The target is a bacterial peptidyl-prolyl cis-trans isomerase, an enzyme that speeds the rotation of peptide bonds preceding proline.

Target sequence: MVVPTTPAPTSMEVADLIKGTGTVLKTGDKFTAQYVLADYASHNDLQSSWSQGGFSATLSTGNLIAGWVKGLPGMKVGGRRELIIPPSLAYGAAGQSGIPGNDTLVFIVDLLKIG

The starting design is a 69-residue minibinder: SDYLPLDTKRRILEEMVEYNANLSYEKIRKGMIKLIEEIADDPEIRKEYYKVMEEVLEKNMPDEYKKAQ

This is the structural model for those sequences.
């Protein structure tokens, strides 16, 4: 087991890895994306939508974790964004199936469609 | 409009192959069709995606692609 040498950030970090050229995503929009979810500390992949044809949702509180609602607006269709999300903006102390409690999460999100 | 550049269409579908390298050709192709139908409502845009899908599958899985013809 490799011990992590970089502590998890205390606030969410957002970076555009590929800038999109299309329509800008806004809070409240319906969208389709692909994502990979990894654990920050272990770097292990936990989930991916890439094997399931895509992930569609509405970008609003109650539908998605707070980190997505806060971190995805401003993405352009065709873009790829990295989100490093502390547990307070993800699944908190309780966690979720396959995601331990108090876990900092890394999402790589590709925005494919708005609407 | 939701029109994506050709290079972006190709990247998205090539990553379907990469992320699903442990799956059969049939499952990868079905996943691509499902994705295309989720992201492209316009028949002309969908047609462009299907053309790119065929090119990606032929390049990356040539033996299975030939068998499926």
């Amino acid at each position: 087991m490799v011990v992590p040498t970089t502590p998890a950030p205390t606030s969410m970090e957002v970076a555009d890895l590929i800038k999109g050229t299309g329509t800008v995503l806004k809070t409240g929009d319906k969208f389709t994306a692909q994502y990979v979810l990894a654990d920050y500390a272990s770097h292990n992949d936990l989930q991916s939508s890439w094997s399931q044809g895509g992930f569609s949702a509405t970008l609003s509180t109650g539908n998605l974790i707070a980190g997505w609602v806060k971190g995805l607006p401003g993405m352009k269709v065709g873009g790829r964004r990295e989100l490093i999300i502390p547990p307070s903006l993800a699944y908190g102390a309780a966690g979720q199936s396959g995601i331990p409690g108090n876990d900092t999460l890394v999402f790589i999100v590709d925005l494919l469609k708005i609407g | 409009s939701d029109y994506l550049p050709l290079d972006t269409k190709r990247r998205i579908l090539e990553e379907m192959v990469e992320y699903n390298a442990n799956l059969s050709y049939e499952k990868i192709r079905k996943g691509m069709i499902k994705l295309i139908e989720e992201i492209a409502d316009d028949p002309e845009i969908r047609k462009e995606y299907y053309k790119v899908m065929e090119e990606v599958l032929e390049k990356n899985m040539p033996d299975e692609y030939k068998k499926a013809q």

The site is a face of β-strands and adjoining loops, where the target's hydrophobic W50, V77 and L112 lie among its charged R80, D110 and K113. The binder meets it with two helices and nearby loops. Every structure and binding outcome described here is a computational prediction, not a measurement. Each step mutates the baseline, meaning the best design so far.

The first step makes G31S in the binder's second helix, where the glycine only grazes target G53. Predicted binding by the variant resembles that of the baseline. The serine forms a hydrogen bond to the backbone of target S51, apparently too small a gain to matter, and the glycine stays.

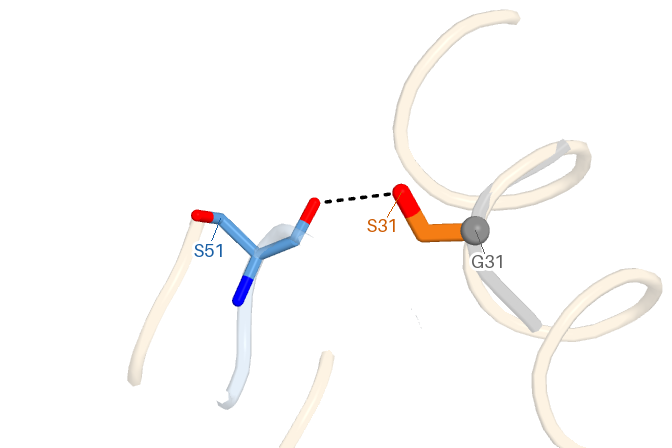
G31S beside target S51, with the old side chain in gray, the new one in orange and target residues in blue. Here and below, any dashes link polar atoms that lie close in one sampled model; the text counts only contacts that most of the models share.

L4Y replaces a leucine in the binder's N-terminal loop that rests against target V77. The modelled interaction loses much of its strength against the baseline. The variant has no reliable placement on the target, so its contacts cannot be read, but the aromatic ring may be too bulky here.

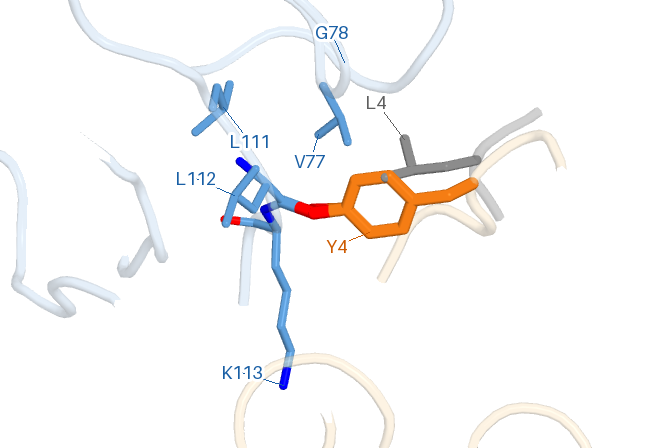
L4Y with target V77, G78, L111, L112 and K113.

E38Y changes a second-helix glutamate that shares a backbone hydrogen bond with target K113. Benchmarked against the baseline, the variant ranks far lower for predicted binding. The tyrosine lies against target T32, G53 and G54, but the bond to K113 is gone. Accommodating the ring may shift the helix.

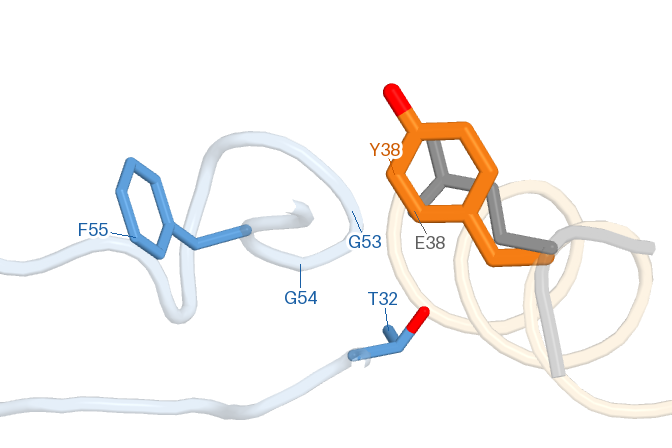
E38Y with target T32, G53, G54 and F55.

The next step pairs Y19M with G31M. The tyrosine, in the first helix, contacts target V36 and W50, while the glycine skims target G53. This binder is predicted to outperform the baseline, and both mutations are carried forward. M19 keeps only the W50 contact, M31 lies across target S51 and G53, and binder E38 gains a hydrogen bond to target S56. Methionine may fill space that glycine leaves empty, although neither mutation can be credited separately.

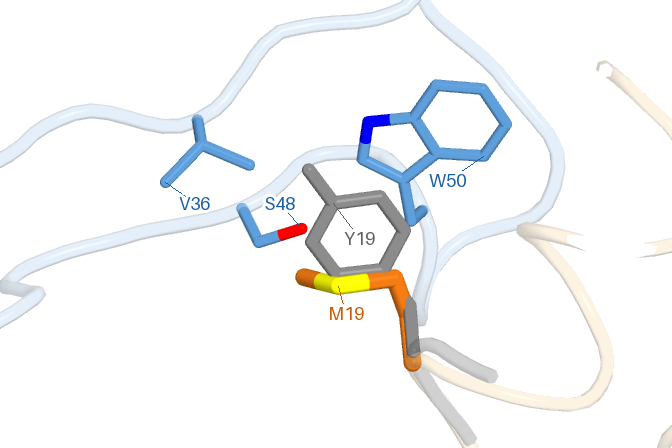
Y19M with target V36, S48 and W50.

L35K alters a second-helix leucine that sits against target L112. Computed binding trails that of the baseline by a wide margin. No dependable bound arrangement emerges, plausibly because a charged amine is costly to bury against a hydrophobic side chain.

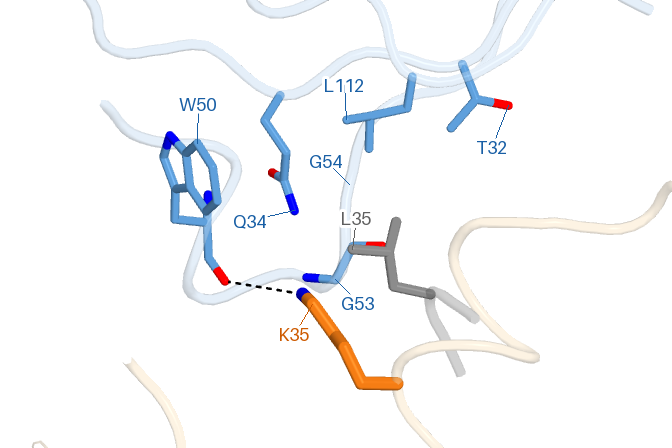
L35K with target T32, Q34, W50, G53, G54 and L112.

L35K is then combined with I39R, changing both the leucine on target L112 and an isoleucine, one helical turn along, that touches target T32, L112 and K113. The predicted interaction is far weaker than the baseline's, and again the binder's position is uncertain. Arginine could be repelled by K113, but L35K alone already causes a large loss, so the effect of I39R is unknown.

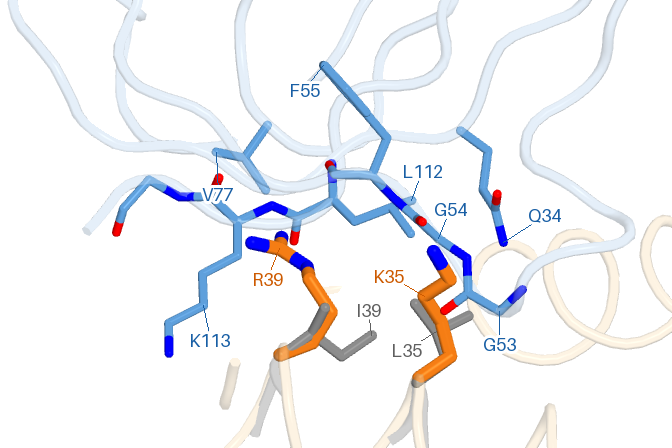
I39R and L35K, laid onto the earlier design's pose, with target Q34, G53, G54, F55, V77, L112, K113 and I114.

L4R and M31Q together replace the leucine against target V77 and the methionine over target S51 and G53. The variant ranks far below the baseline for computed binding and cannot be placed with confidence. Both mutations make a nonpolar contact polar, and either could be responsible. Taken with L4Y, the result is consistent with position 4 preferring a compact aliphatic group.

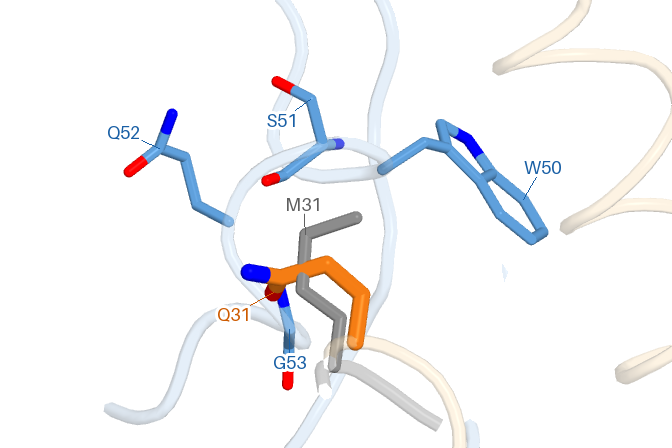
M31Q with target W50, S51, Q52 and G53.

I39P changes only the isoleucine that meets target T32, L112 and K113. The binder is expected to underperform the baseline severely, and the model offers no trustworthy pose. Proline lacks the amide hydrogen used in helical bonding, so it may distort the end of the second helix as well as remove hydrophobic surface.

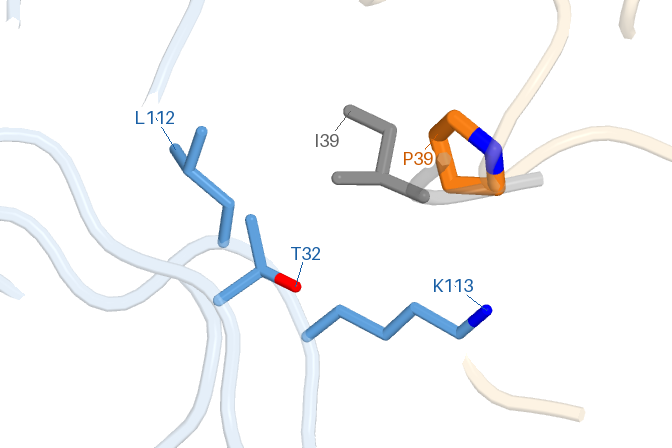
I39P with target T32, L112 and K113.

S1Q lengthens the binder's first residue, which makes only a glancing contact with target T23. Predicted binding surpasses that of the baseline, and the mutation is kept. The glutamine has no persistent partner, but neighbouring D2 now lies against target G22 and forms hydrogen bonds to the backbone and side chain of target T23. The benefit seems indirect, arising from a better-seated N-terminus.

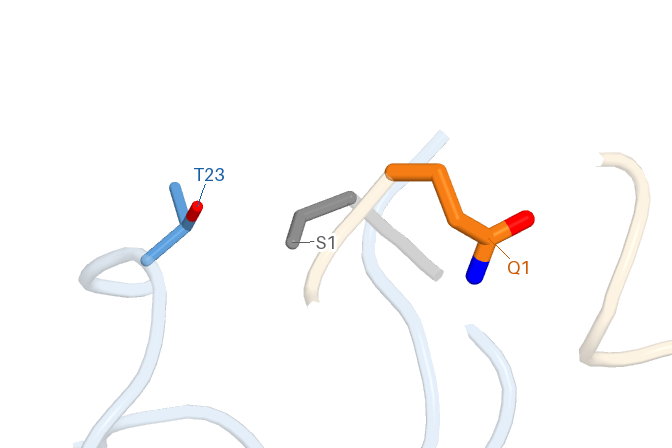
S1Q beside target T23.

D2H and E38S follow as a pair. The aspartate touches target G22, T23 and V77 and is hydrogen-bonded to T23, while the glutamate bonds to target S56 and, through the backbone, to target K113. The modelled interaction loses considerable strength against the baseline. H2 still touches G22 and V77, S38 only brushes target T32, G53 and K113, and binder L4 loses a contact with target G78. The hydrogen bonds vanish at both mutated positions, which probably explains the loss without showing which matters more.

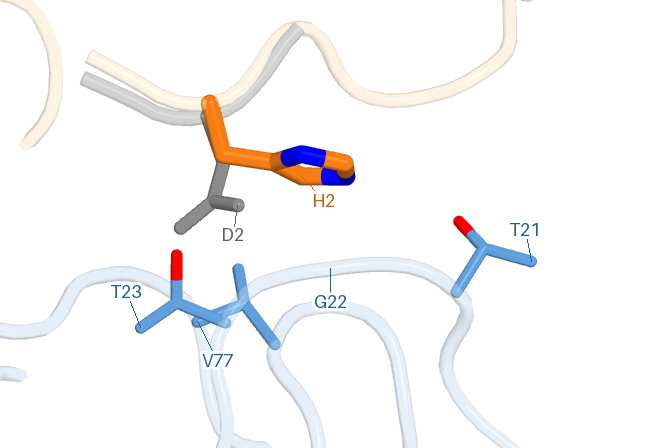
D2H with target T21, G22, T23 and V77.

K9Q removes a positive charge from a first-helix position that has no lasting contact with the target. Set against the baseline, the variant ranks higher for predicted binding and takes its place. Q9 makes no steady contact either, but its surroundings change. Binder Q1 gains a hydrogen bond to the backbone of target I114, and binder L4 and I12 reach target L112 and W50, respectively. Meanwhile, binder D2, L4 and R11 lose packing against target T23, G78 and I18, respectively. The binder may settle slightly differently, though the contacts do not reveal why.

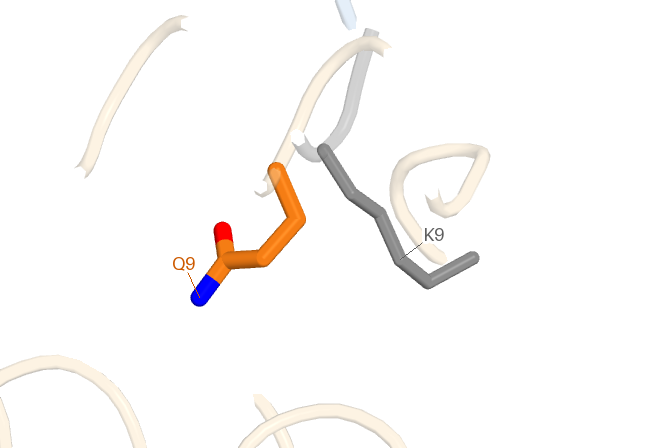
K9Q, with no target residue close enough to be drawn.

D2E adds a methylene to the aspartate that touches target G22 and bonds to target T23. This binder is predicted to underperform the baseline. The glutamate keeps the G22 contact but, like histidine earlier, makes no hydrogen bond to T23. Since the charge is unchanged, aspartate's shorter reach is probably what suits this loop.

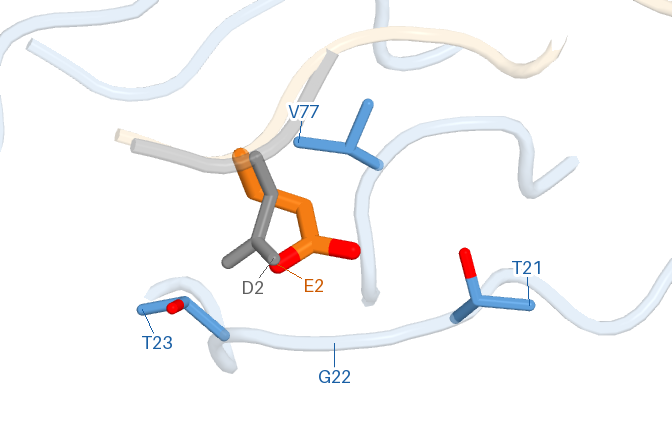
D2E with target T21, G22, T23 and V77.

N20L replaces a first-helix asparagine that contacts target S51 and forms a hydrogen bond to the backbone of target W50. Computed binding falls far behind that of the baseline. Leucine touches both residues, but its hydrocarbon side chain cannot make the bond, which is the likely cost. Elsewhere, binder M31 leaves target G53, binder I39 regains target L112, and binder E15 approaches the like charge of target D110.

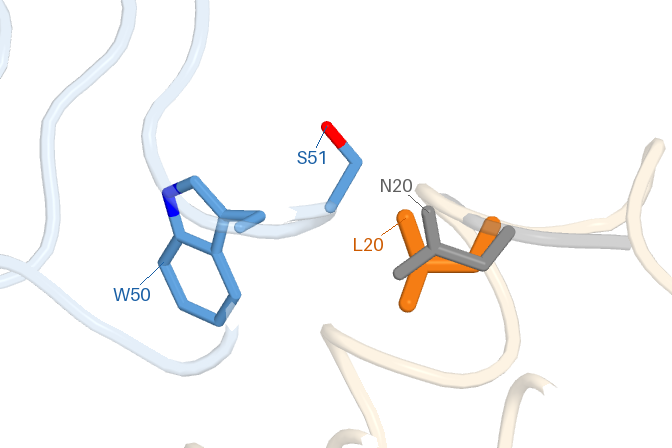
N20L with target W50 and S51.

R11H and I39T change one residue in each helix. The arginine forms a salt bridge with target D110 while lying near the positive target R80, and the isoleucine contacts target T32 and K113. The predicted interaction loses strength against the baseline. H11 has no steady partner, whereas T39 retains the isoleucine's contacts. Binder Y3 also gains target K113, and binder E38 loses target T32. The missing salt bridge is a plausible cause, but the smaller, more polar threonine may contribute.

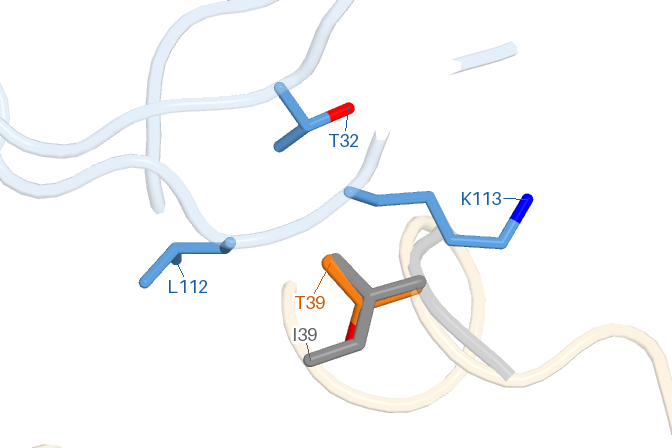
I39T with target T32, L112 and K113.

N20H puts a polar ring in place of the asparagine that touches target S51 and bonds to the target W50 backbone. Compared with the baseline, the variant ranks much lower for modelled binding. Histidine contacts both residues without forming the bond, and binder M31 loses target Q52 and G53. New contacts from binder D2 to target T23 and binder I39 to target L112 do not compensate. Together with N20L, this suggests that the geometry of the asparagine amide matters, beyond its size or polarity.

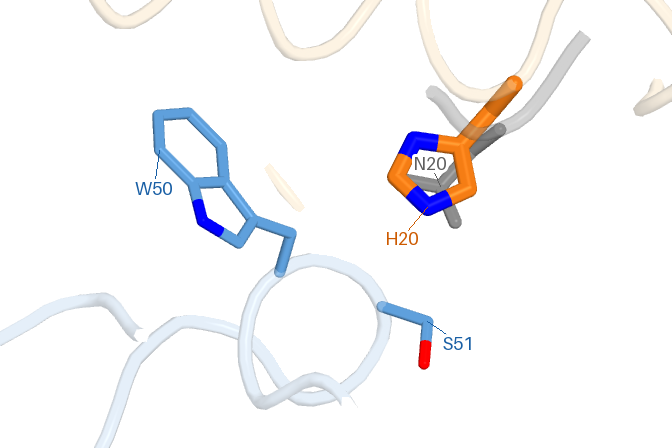
N20H with target W50 and S51.

E15L exchanges a first-helix glutamate that lies on target W50 and forms a salt bridge with target R80. The binder is expected to perform like the baseline, which is retained. Leucine preserves the W50 contact without the bridge, so either the charge pair contributes little or hydrophobic packing makes up for it.

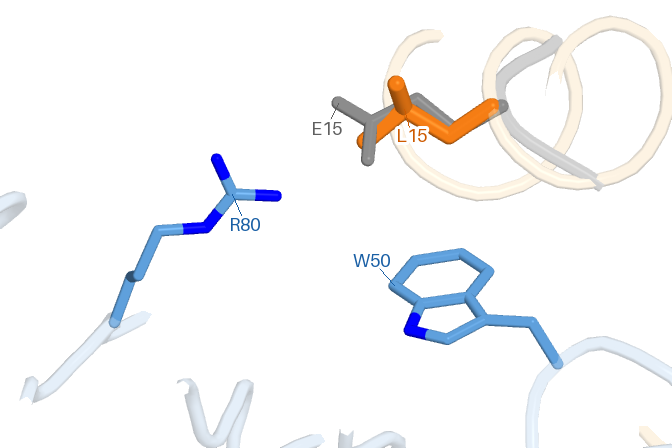
E15L with target W50 and R80.

M16I and M31K replace one methionine against target W50 and another spanning target S51, Q52 and G53. Predicted binding trails that of the baseline. I16 still meets W50, while K31 touches S51 and bonds to its backbone but leaves Q52 and G53. Binder I39 gains target L112, binder N20 loses its packing on S51, and the salt bridge from binder D41 to target K113 disappears. Reduced loop coverage may be responsible, although the branched isoleucine could also fit less well.

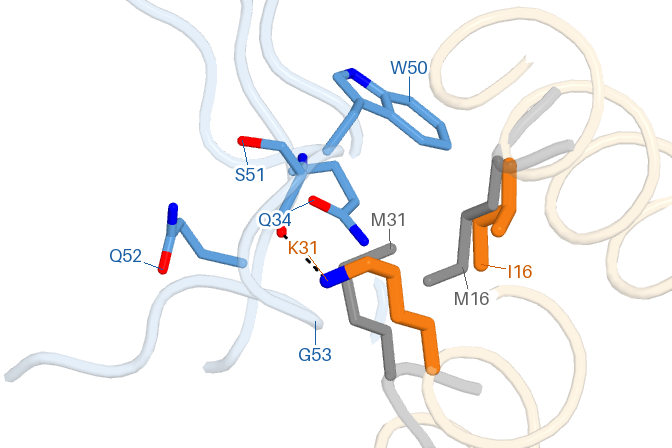
M31K and M16I with target Q34, W50, S51, Q52 and G53.

The best design overall is therefore the one reached with K9Q, which also carries S1Q, Y19M and G31M. Its predicted binding is far better than that of the starting design, and its interface is modelled with confidence.

Final sequence: QDYLPLDTQRRILEEMVEMNANLSYEKIRKMMIKLIEEIADDPEIRKEYYKVMEEVLEKNMPDEYKKAQ

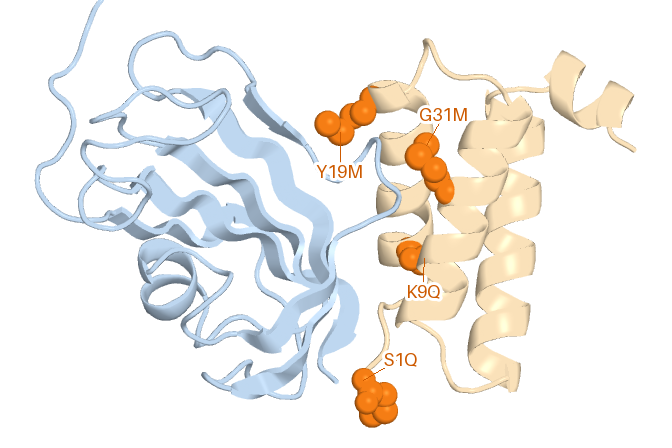
The final complex, with the target in pale blue, the binder in pale orange and side chains that differ from the start as orange spheres.

The predictions favor a binder that covers this target's hydrophobic residues with aliphatic side chains. Binder I12, M16 and M19 gather around target W50, L4 spans target V77 and L112, L35 rests on L112, and I39 meets target T32 and K113. Methionine at binder position 31 covers the target's S51 to G53 loop, although its benefit is seen only together with Y19M.

Around this core, the predictions favor precisely fitted polar groups: asparagine at binder position 20 for the target W50 backbone, aspartate at 2 for target T23, and glutamate at 38 for target S56. Binder R11 and D41 pair with target D110 and K113, though neither is tested alone. Position 15 accepts glutamate or leucine, and glutamine is favored at 1 and 9, apparently in part through effects on other residues. The changes to avoid are tyrosine at 4 or 38, lysine at 35, proline at 39, and substitutions at 2 or 20 that keep contact with the target but give up its hydrogen bonds.